# Fitting a nanobody to a MerR family regulator

A surface that mixes hydrocarbon with charge poses two problems at once. A binder must cover the nonpolar side chains closely while leaving the charged ones with either water or a suitable partner. The target here, a MerR family transcriptional regulator from Calditrichota (possibly a single domain of it), presents such a surface, with leucine and valine lying among acidic and basic residues. All structures and binding outcomes described here come from computation, not from experiment.

Target sequence: MDGKEGNGFLRVKEVCELVGITPHTLRYWEKEFSDHLVPRRSAGGHRLYDDHHVRLLLEIKHLLKKELYSIQGARKKLATRRVGFGEKKVEGR

Starting nanobody: QVQLVESGGGLVQAGGSLRLSCAASERISSFLLMGWFRQAPGKEREFVAAILWKFGSADYADSVKGRFTISRDNNKNTISLQMNSLKPEDTAVYYCAAVRPGEDGYLQEDYDHWGQGTQVTVSS

Backbone model:
Amino acid sequence: MDGKEGNGFLRVKEVCELVGITPHTLRYWEKEFSDHLVPRRSAGGHRLYDDHHVRLLLEIKHLLKKELYSIQGARKKLATRRVGFGEKKVEGR
Amino acid sequence: QVQLVESGGGLVQAGGSLRLSCAASERISSFLLMGWFRQAPGKEREFVAAILWKFGSADYADSVKGRFTISRDNNKNTISLQMNSLKPEDTAVYYCAAVRPGEDGYLQEDYDHWGQGTQVTVSS
């Protein structure tokens, strides 16, 4: 049963809504970022996504959508594993 | 139209504790991230802590790690910041802030919703 550890997992629809991507995009990124983005499977074979997956997806989205990296550029950036929320930019509002 | 309202600020002696709360005008579960930032007079606003709402997992600034704990309270529709072992350097206005799901960013500049702040003063 998914969520045995206090509902710590999302399914495809839920993770897509949270991150703001389509299921097609999610599958594409799983293929292109397969060294990092490997979903878990439930006993019934359903894809499951945990906290780590969501953090990775948010970072991939940021790299591709805001920083405009190519897929290969984003792969290189992920290799440094810089994940964190609330990082400062140069002072300003 | 979301409104964030902080409470729990005040004056405390060094070594003491305070607990801040942030209430939202909509369900907090509708946000991707919620967090705490602070700004001392004459300094830039700095990150303190954030929580990924869906999982309850947290990130902390190095300066507060081990002393501060961010948490969520589903029953009260709030997030909280438990601040232990307070130092004079923790004196600042503390702001609650949030990011909605589906937005393209998660850095300080991408938090679109901010409270008005609550003053925390730590005396030596």

Residues are numbered sequentially along each chain, without an antibody numbering scheme. Every swap is in the nanobody, and each mutant is built from and compared with the incumbent, the best design up to that point.

At the start, the nanobody's CDR1 loop rests Leu32 on target Leu18 and Leu58. CDR2 covers the region around target Leu10, Asp51, Val54 and Arg55. CDR3 reaches from target Leu18 across the helix bearing Lys61, His62 and Lys66 to the target's C-terminal tail, around Phe85.

## Contacts across the three loops

With S57G+Y106W, predicted binding is reduced. In CDR2, Ser57 hydrogen-bonds to target Asp51 and Arg55, whereas glycine, lacking the hydroxyl, hardly reaches them. In CDR3, tryptophan keeps much of Tyr106's packing on target Leu58, Glu59, His62 and Phe85 and adds a hydrogen bond to the Leu58 backbone. The lost serine bonds are the likelier cause, though the swaps are not tested apart.

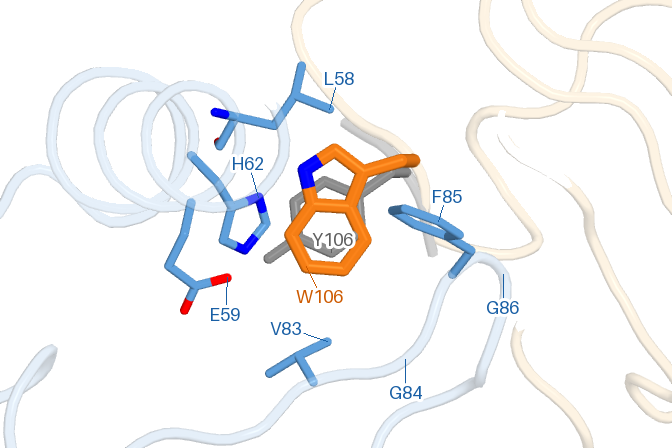
Y106W beside target Leu58, Glu59, His62 and Phe85, with the old side chain gray, the new one orange and target residues blue. Each close-up shows one of several predicted models, with close polar atoms joined by dashes; the text counts only contacts that most of the models share.

The mutant F55N+Y106G+L107R has greatly reduced predicted binding and cannot be placed reliably on the target. In the incumbent, Phe55 of CDR2 covers target Gly8, Leu10, Asp50, Asp51 and Val54, while Leu107 of CDR3 lies against target His62 and Glu87. Removing the rings at both 55 and 106 and making 107 charged probably strips away too much packing.

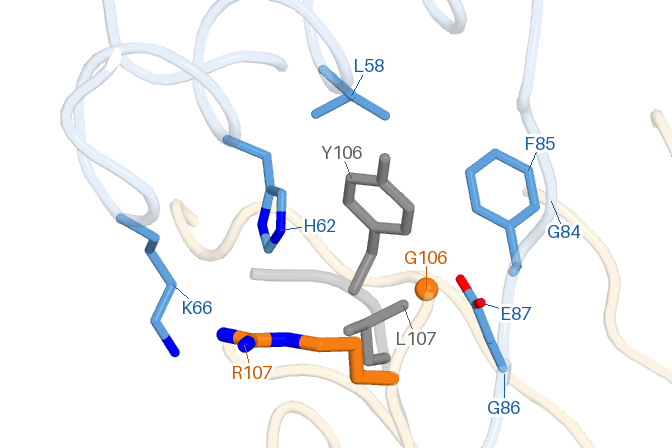
Y106G+L107R laid onto the incumbent's pose, near target Leu58, His62, Phe85 and Glu87.

For L52P+S57Y+Y106K, predicted binding is greatly reduced, with no dependable model of the complex. The nanobody gives up Leu52, which sits on target Val54, along with the small hydrogen-bonding Ser57 and the ring of Tyr106. Proline also constrains the CDR2 backbone, but any of these changes could contribute.

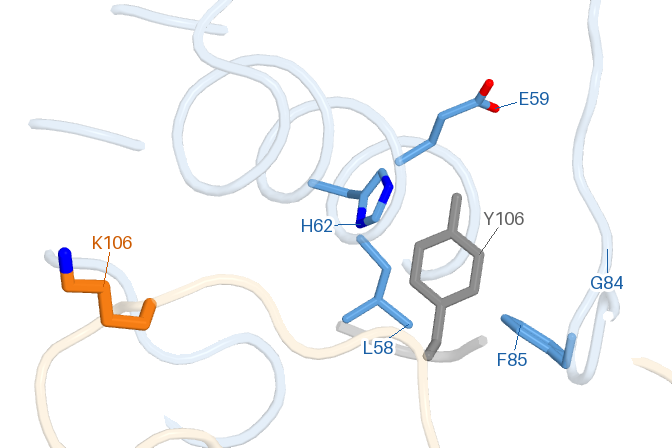
Y106K laid onto the incumbent's pose, near target Leu58, Glu59, His62 and Phe85.

Combining L32I+L52Y greatly reduces predicted binding and leaves the docking uncertain. Both nanobody leucines meet aliphatic target side chains: Leu18 and Leu58 for position 32, Val54 for position 52. Isoleucine branches closer to the backbone and tyrosine is larger and flatter, so the difficulty may be one of shape.

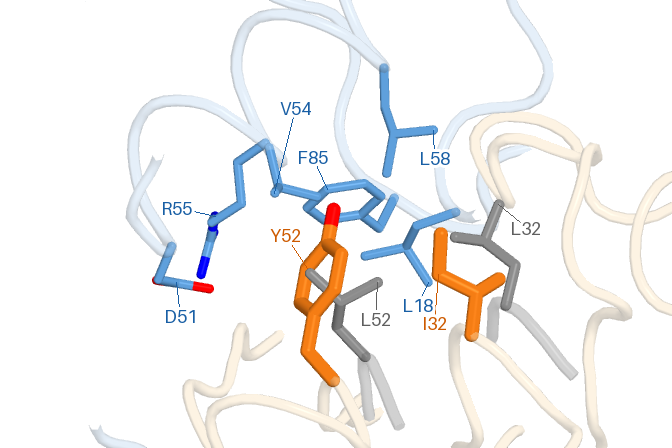
L32I+L52Y among target Leu18, Asp51, Val54, Arg55 and Leu58.

## CDR3 along the helix and tail

Predicted binding is essentially unchanged by P101I+Y106F+Q108L. Isoleucine takes over proline's contact with target Leu18, phenylalanine packs much as tyrosine does, and Leu108 keeps the backbone bond to target Glu87 while adding one to Gly86. Elsewhere, nanobody Leu52 gains contact with target Asp51, but nanobody Gly102 loses its backbone bond to target Leu18. Gains and losses may cancel.

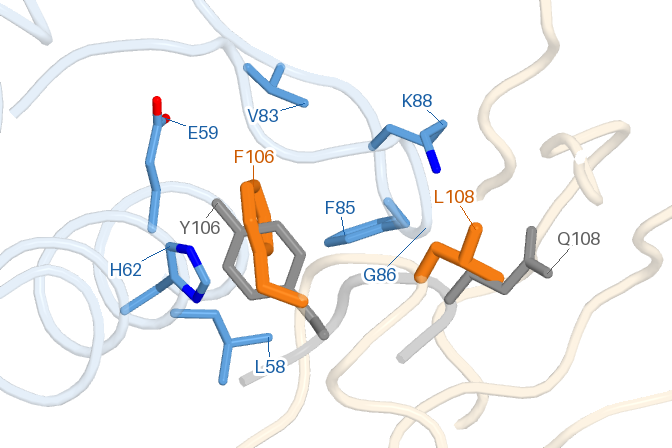
Y106F+Q108L beside target Leu58, Glu59, His62, Phe85 and Lys88.

The single swap L107V improves predicted binding, and this mutant becomes the incumbent. The shorter valine stays on target His62 but leaves Glu87, and the nanobody shifts. Its Asp104 now forms a salt bridge with target Lys66, its Asp110 hydrogen-bonds to target His62, and its Leu52 reaches target Asp51. The smaller side chain appears to let neighboring residues settle into better positions.

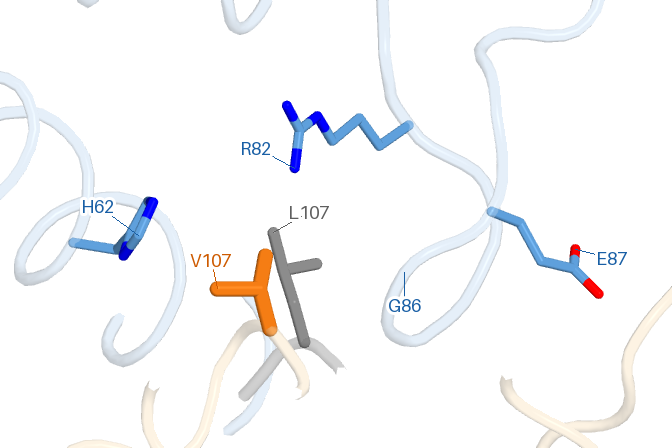
L107V near target His62, Arg82, Gly86 and Glu87.

With Y106L+Q108E+D112K, predicted binding is improved, and all three swaps are carried forward. Leu106 gives up tyrosine's contact with target Leu58 and its hydrogen bond to Glu59, but still packs on Glu59 and His62 and engages the tail at Val83, Phe85 and Gly86. Nanobody Gln108 has no steady partner in the shifted pose, whereas glutamate forms a salt bridge with target Lys88 and a backbone bond with Glu87.

The nanobody's Phe37, Arg45 and Val107 also meet the tail, although its Asp110 loses the bond to target His62. Position 112 makes no lasting contact before or after. A closer hold on the tail could explain the gain, but no one swap can be credited.

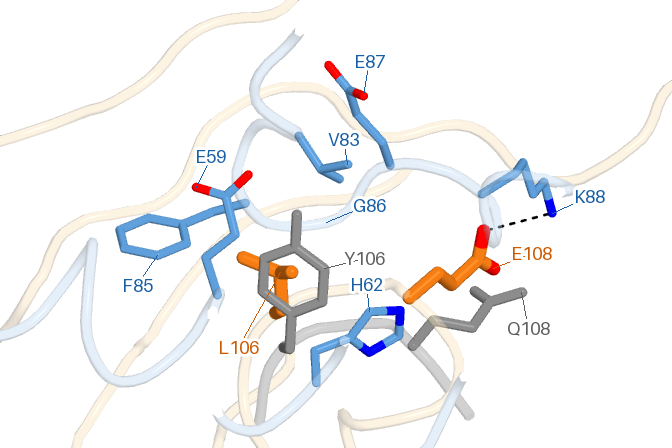
Y106L+Q108E beside target Glu59, His62, Phe85, Glu87 and Lys88.

## Around target Arg55 and Leu18

The CDR2 pair A50D+W53V improves predicted binding and passes into the incumbent. Nanobody Ala50 only grazes target Phe85, but aspartate forms a salt bridge with target Arg55, and nanobody Ser57 gains a backbone hydrogen bond to the same arginine. Neither residue at 53 has a steady target contact.

The gain comes even though nanobody Leu33, Phe37 and Arg45 lose their tail contacts and nanobody Asp62 approaches the like-charged target Glu87. Pairing Arg55 is the most plausible benefit, although W53V could act indirectly through loop shape.

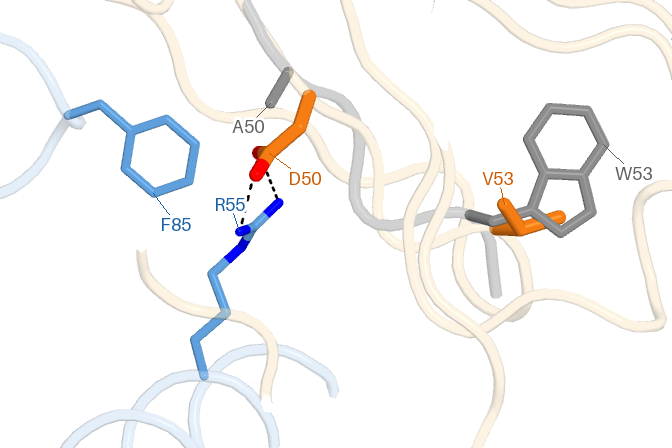
A50D+W53V with target Arg55 and Phe85.

Predicted binding is reduced by G102P. In CDR3, Gly102 uses its backbone to hydrogen-bond with the backbone of target Leu18 and with target Lys61. Proline, which has no amide hydrogen and little freedom to rotate, replaces these bonds with packing on target Val19. The pose shifts, nanobody Asp104 loses its salt bridges to target Lys61 and Lys66, and nanobody Leu106 leaves target Glu59. Glycine thus seems to help position the whole loop.

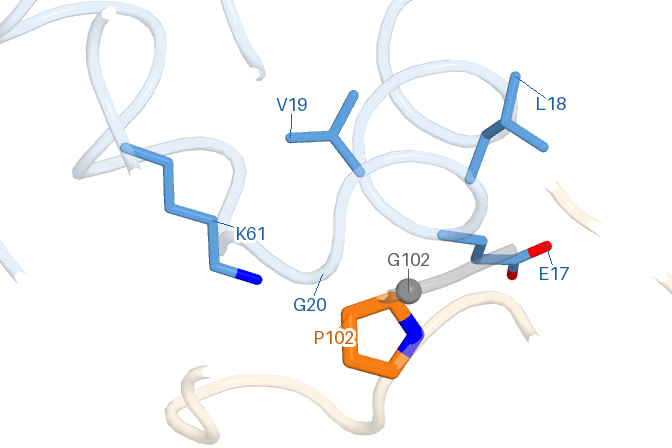
G102P near target Leu18, Val19, Gly20 and Lys61.

G56S+S57M leaves predicted binding greatly reduced. Methionine packs on target Asp51 and Arg55 and keeps the backbone bond to Arg55, but cannot reproduce Ser57's hydrogen bond to Asp51. Position 56 loses only a glancing contact with target Glu5. As with S57G, the missing hydroxyl is a suspect, and replacing Gly56 may also strain the CDR2 turn.

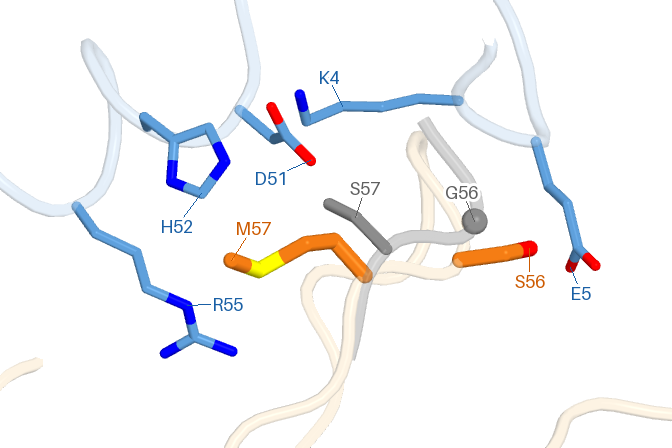
G56S+S57M near target Glu5, Asp51 and Arg55.

## The aliphatic and aromatic contacts of the loops

For L52Y+P101F+E108M, predicted binding is greatly reduced and no trustworthy pose emerges. In the incumbent, Leu52 fits against target Asp51, Val54 and Arg55, Pro101 rests on target Leu18, and Glu108 now only brushes target Phe85. Aromatic rings at 52 and 101 may crowd the helices. L52Y is shared with an earlier greatly weakened prediction, but is again accompanied by other swaps.

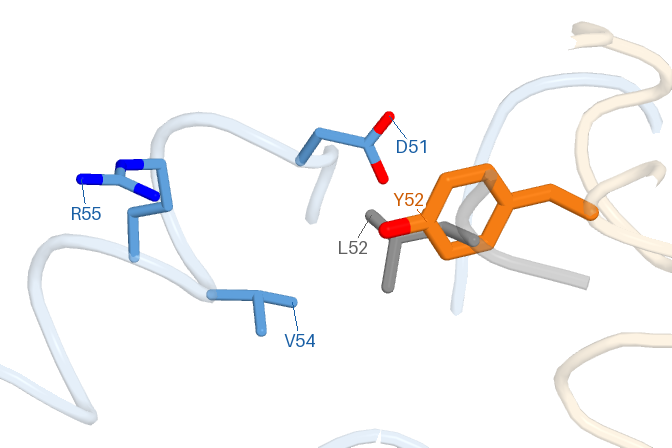
L52Y beside target Asp51, Val54 and Arg55.

The swaps L32I+E103Y+D110F greatly reduce predicted binding. Ile32 still touches target Leu18 and Leu58, and position 103 in CDR3 remains marginal. Phe110, however, trades aspartate's salt bridge with target Lys66 for packing on target Leu58 and Phe85. The nanobody shifts, and both Pro101 and Gly102 lose their hold on target Leu18. The new hydrophobic contacts apparently fail to repay the displacement of CDR3.

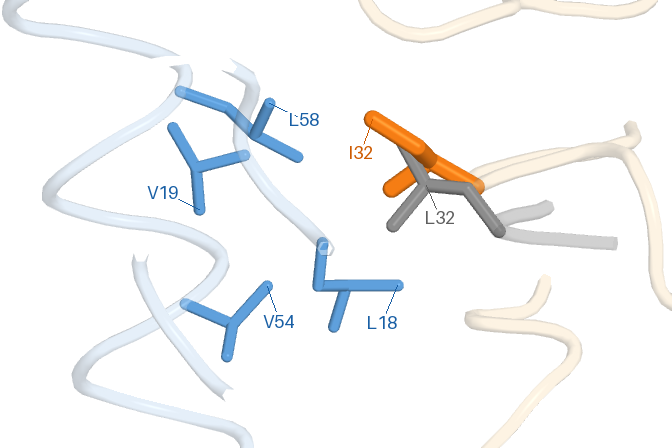
L32I among target Leu18, Val19, Val54 and Leu58.

On its own, F55M reduces predicted binding. Methionine touches the same target residues as phenylalanine (Leu10, Asp50, Asp51 and Val54), so the contacts alone do not explain the result. A rigid, flat ring may cover this patch better than a flexible chain.

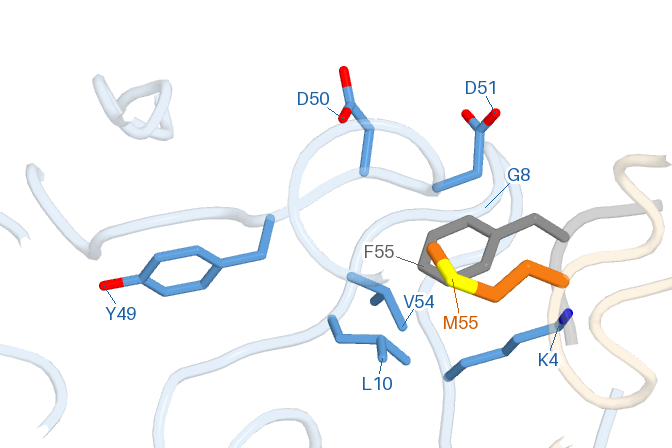
F55M beside target Leu10, Asp50, Asp51 and Val54.

Predicted binding is reduced with L32G. Leucine spans target Leu18 and Leu58, but glycine scarcely meets Leu18, and the pose shifts. The CDR1 side chain probably both shields this nonpolar patch and helps seat the nanobody.

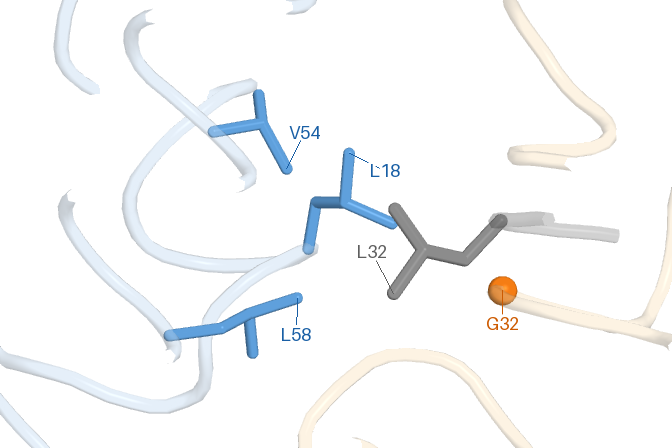
L32G near target Leu18, Val54 and Leu58.

With L52G, predicted binding is greatly reduced, and the complex has no reliable arrangement. This swap alone removes the side chain that lies against target Asp51, Val54 and Arg55. The effect exceeds that of L32G, suggesting that the CDR2 leucine is the more important anchor.

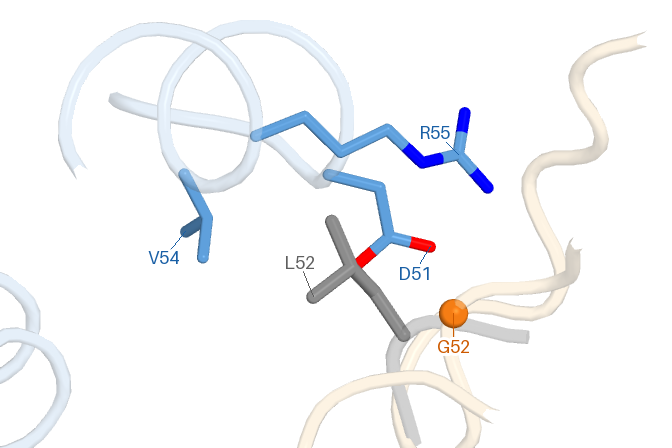
L52G beside target Asp51, Val54 and Arg55.

L52P also greatly reduces predicted binding, leaving the nanobody's placement unresolved. Proline is nonpolar, but its ring folds back onto the backbone and probably cannot reach across target Val54 as leucine does. This swap alone could account for the earlier result with L52P+S57Y+Y106K.

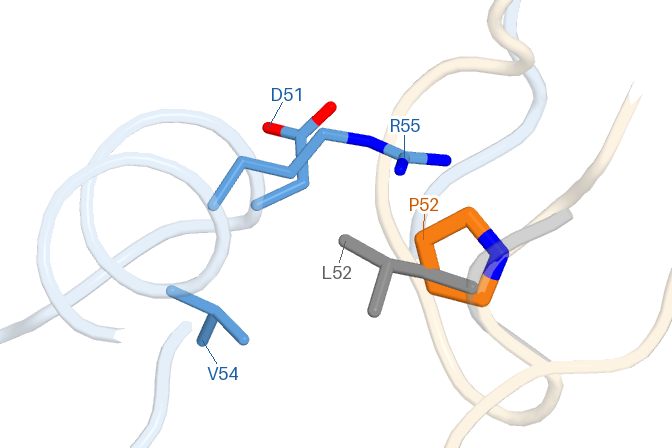
L52P laid onto the incumbent's pose, near target Asp51, Val54 and Arg55.

The mutant L52F+G105L has greatly reduced predicted binding and no convincing pose. Phenylalanine adds bulk where Leu52 meets target Asp51, Val54 and Arg55, while leucine adds a side chain in CDR3 where Gly105 just grazes target Leu58. Either could crowd the helix. Together with the other variants at 52, the result suggests a need for leucine's particular size and shape.

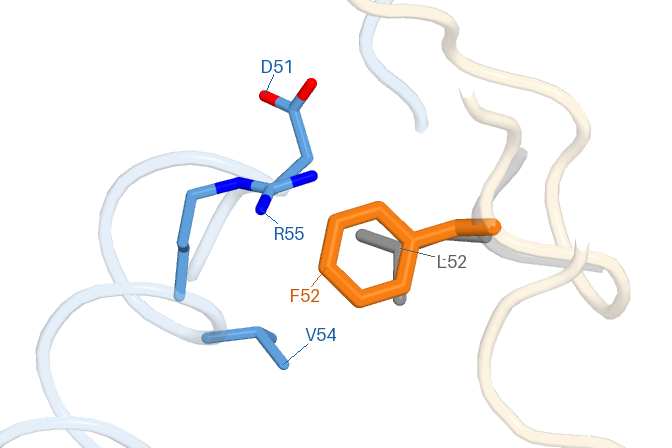
L52F beside target Asp51, Val54 and Arg55.

Made alone, P101I improves predicted binding and gives a new incumbent. Both residues pack on target Leu18, but isoleucine may fit it more fully or relax the CDR3 backbone. Nanobody Asp62 is no longer close to target Glu87, which may relieve repulsion, while nanobody Ser57 loses its backbone bond to target Arg55. The same swap appeared in a mutant with unchanged predicted binding, so its companions or the earlier background may have masked its value.

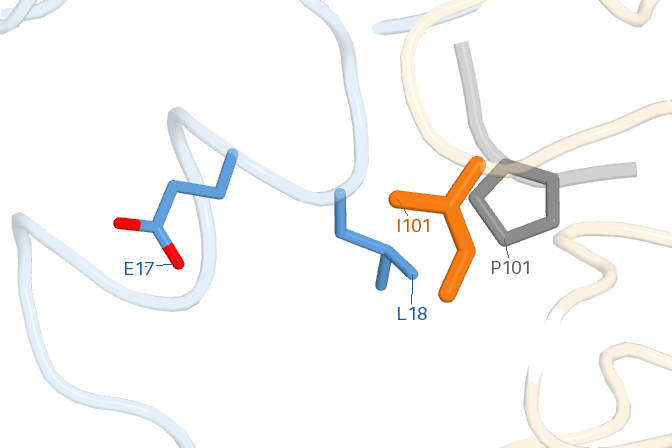
P101I beside target Glu17 and Leu18.

With D59N+I101V+L106P, predicted binding is reduced. In CDR2, Asn59 packs on target Arg55, which the incumbent's aspartate hardly touches, and Val101 stays on target Leu18. Pro106, however, leaves target Glu59 and His62 for Phe85. The pose shifts, restoring Ser57's backbone bond to target Arg55 but bringing nanobody Asp62 back near target Glu87. Lost packing on the helix is a likely cost, though the swaps are not separated.

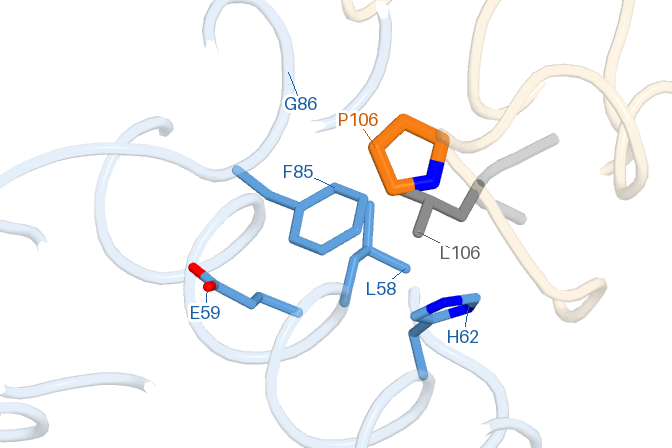
L106P near target Leu58, Glu59, His62 and Phe85.

## The assembled interface

The best design is the P101I mutant, which differs from the start by A50D+W53V+P101I+Y106L+L107V+Q108E+D112K. Its predicted binding is greatly improved over the starting nanobody's, and its interface is modelled with confidence.

Final nanobody: QVQLVESGGGLVQAGGSLRLSCAASERISSFLLMGWFRQAPGKEREFVADILVKFGSADYADSVKGRFTISRDNNKNTISLQMNSLKPEDTAVYYCAAVRIGEDGLVEEDYKHWGQGTQVTVSS

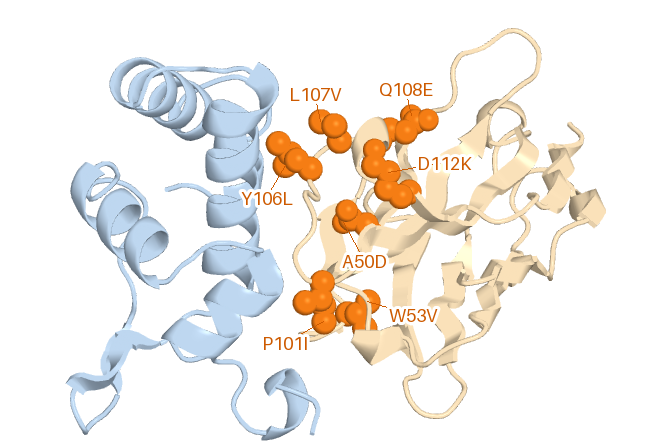
The whole final complex, with the target pale blue, the nanobody pale orange and side chains that differ from the start as orange spheres.

The predictions favor closely fitted nonpolar side chains at the center of this site. Nanobody position 52 is the most demanding, with leucine preferred against target Asp51, Val54 and Arg55. Phenylalanine suits position 55 over target Leu10 and Val54, leucine suits 32 between target Leu18 and Leu58, and isoleucine suits 101 on target Leu18. Leu106 and the compact Val107 of the nanobody cover target His62.

Around this center, the predictions favor matched polar partners: nanobody Asp50 for target Arg55, Ser57 for target Asp51, Asp104 for target Lys61 and Lys66, and Asp110 for target Lys66. Nanobody Gly102 supplies backbone bonds to target Leu18 and Lys61. Contacts with the target's tail come and go and are absent from the final interface, so they seem a less dependable foundation than the helices.

The clearest things to avoid are glycine at 32 or 52, proline at 52 or 102, and methionine at 55. On the less direct evidence of combined swaps, the predictions also disfavor aromatic rings at 52 and the loss of the serine hydroxyl at 57 or the negative charge at 110.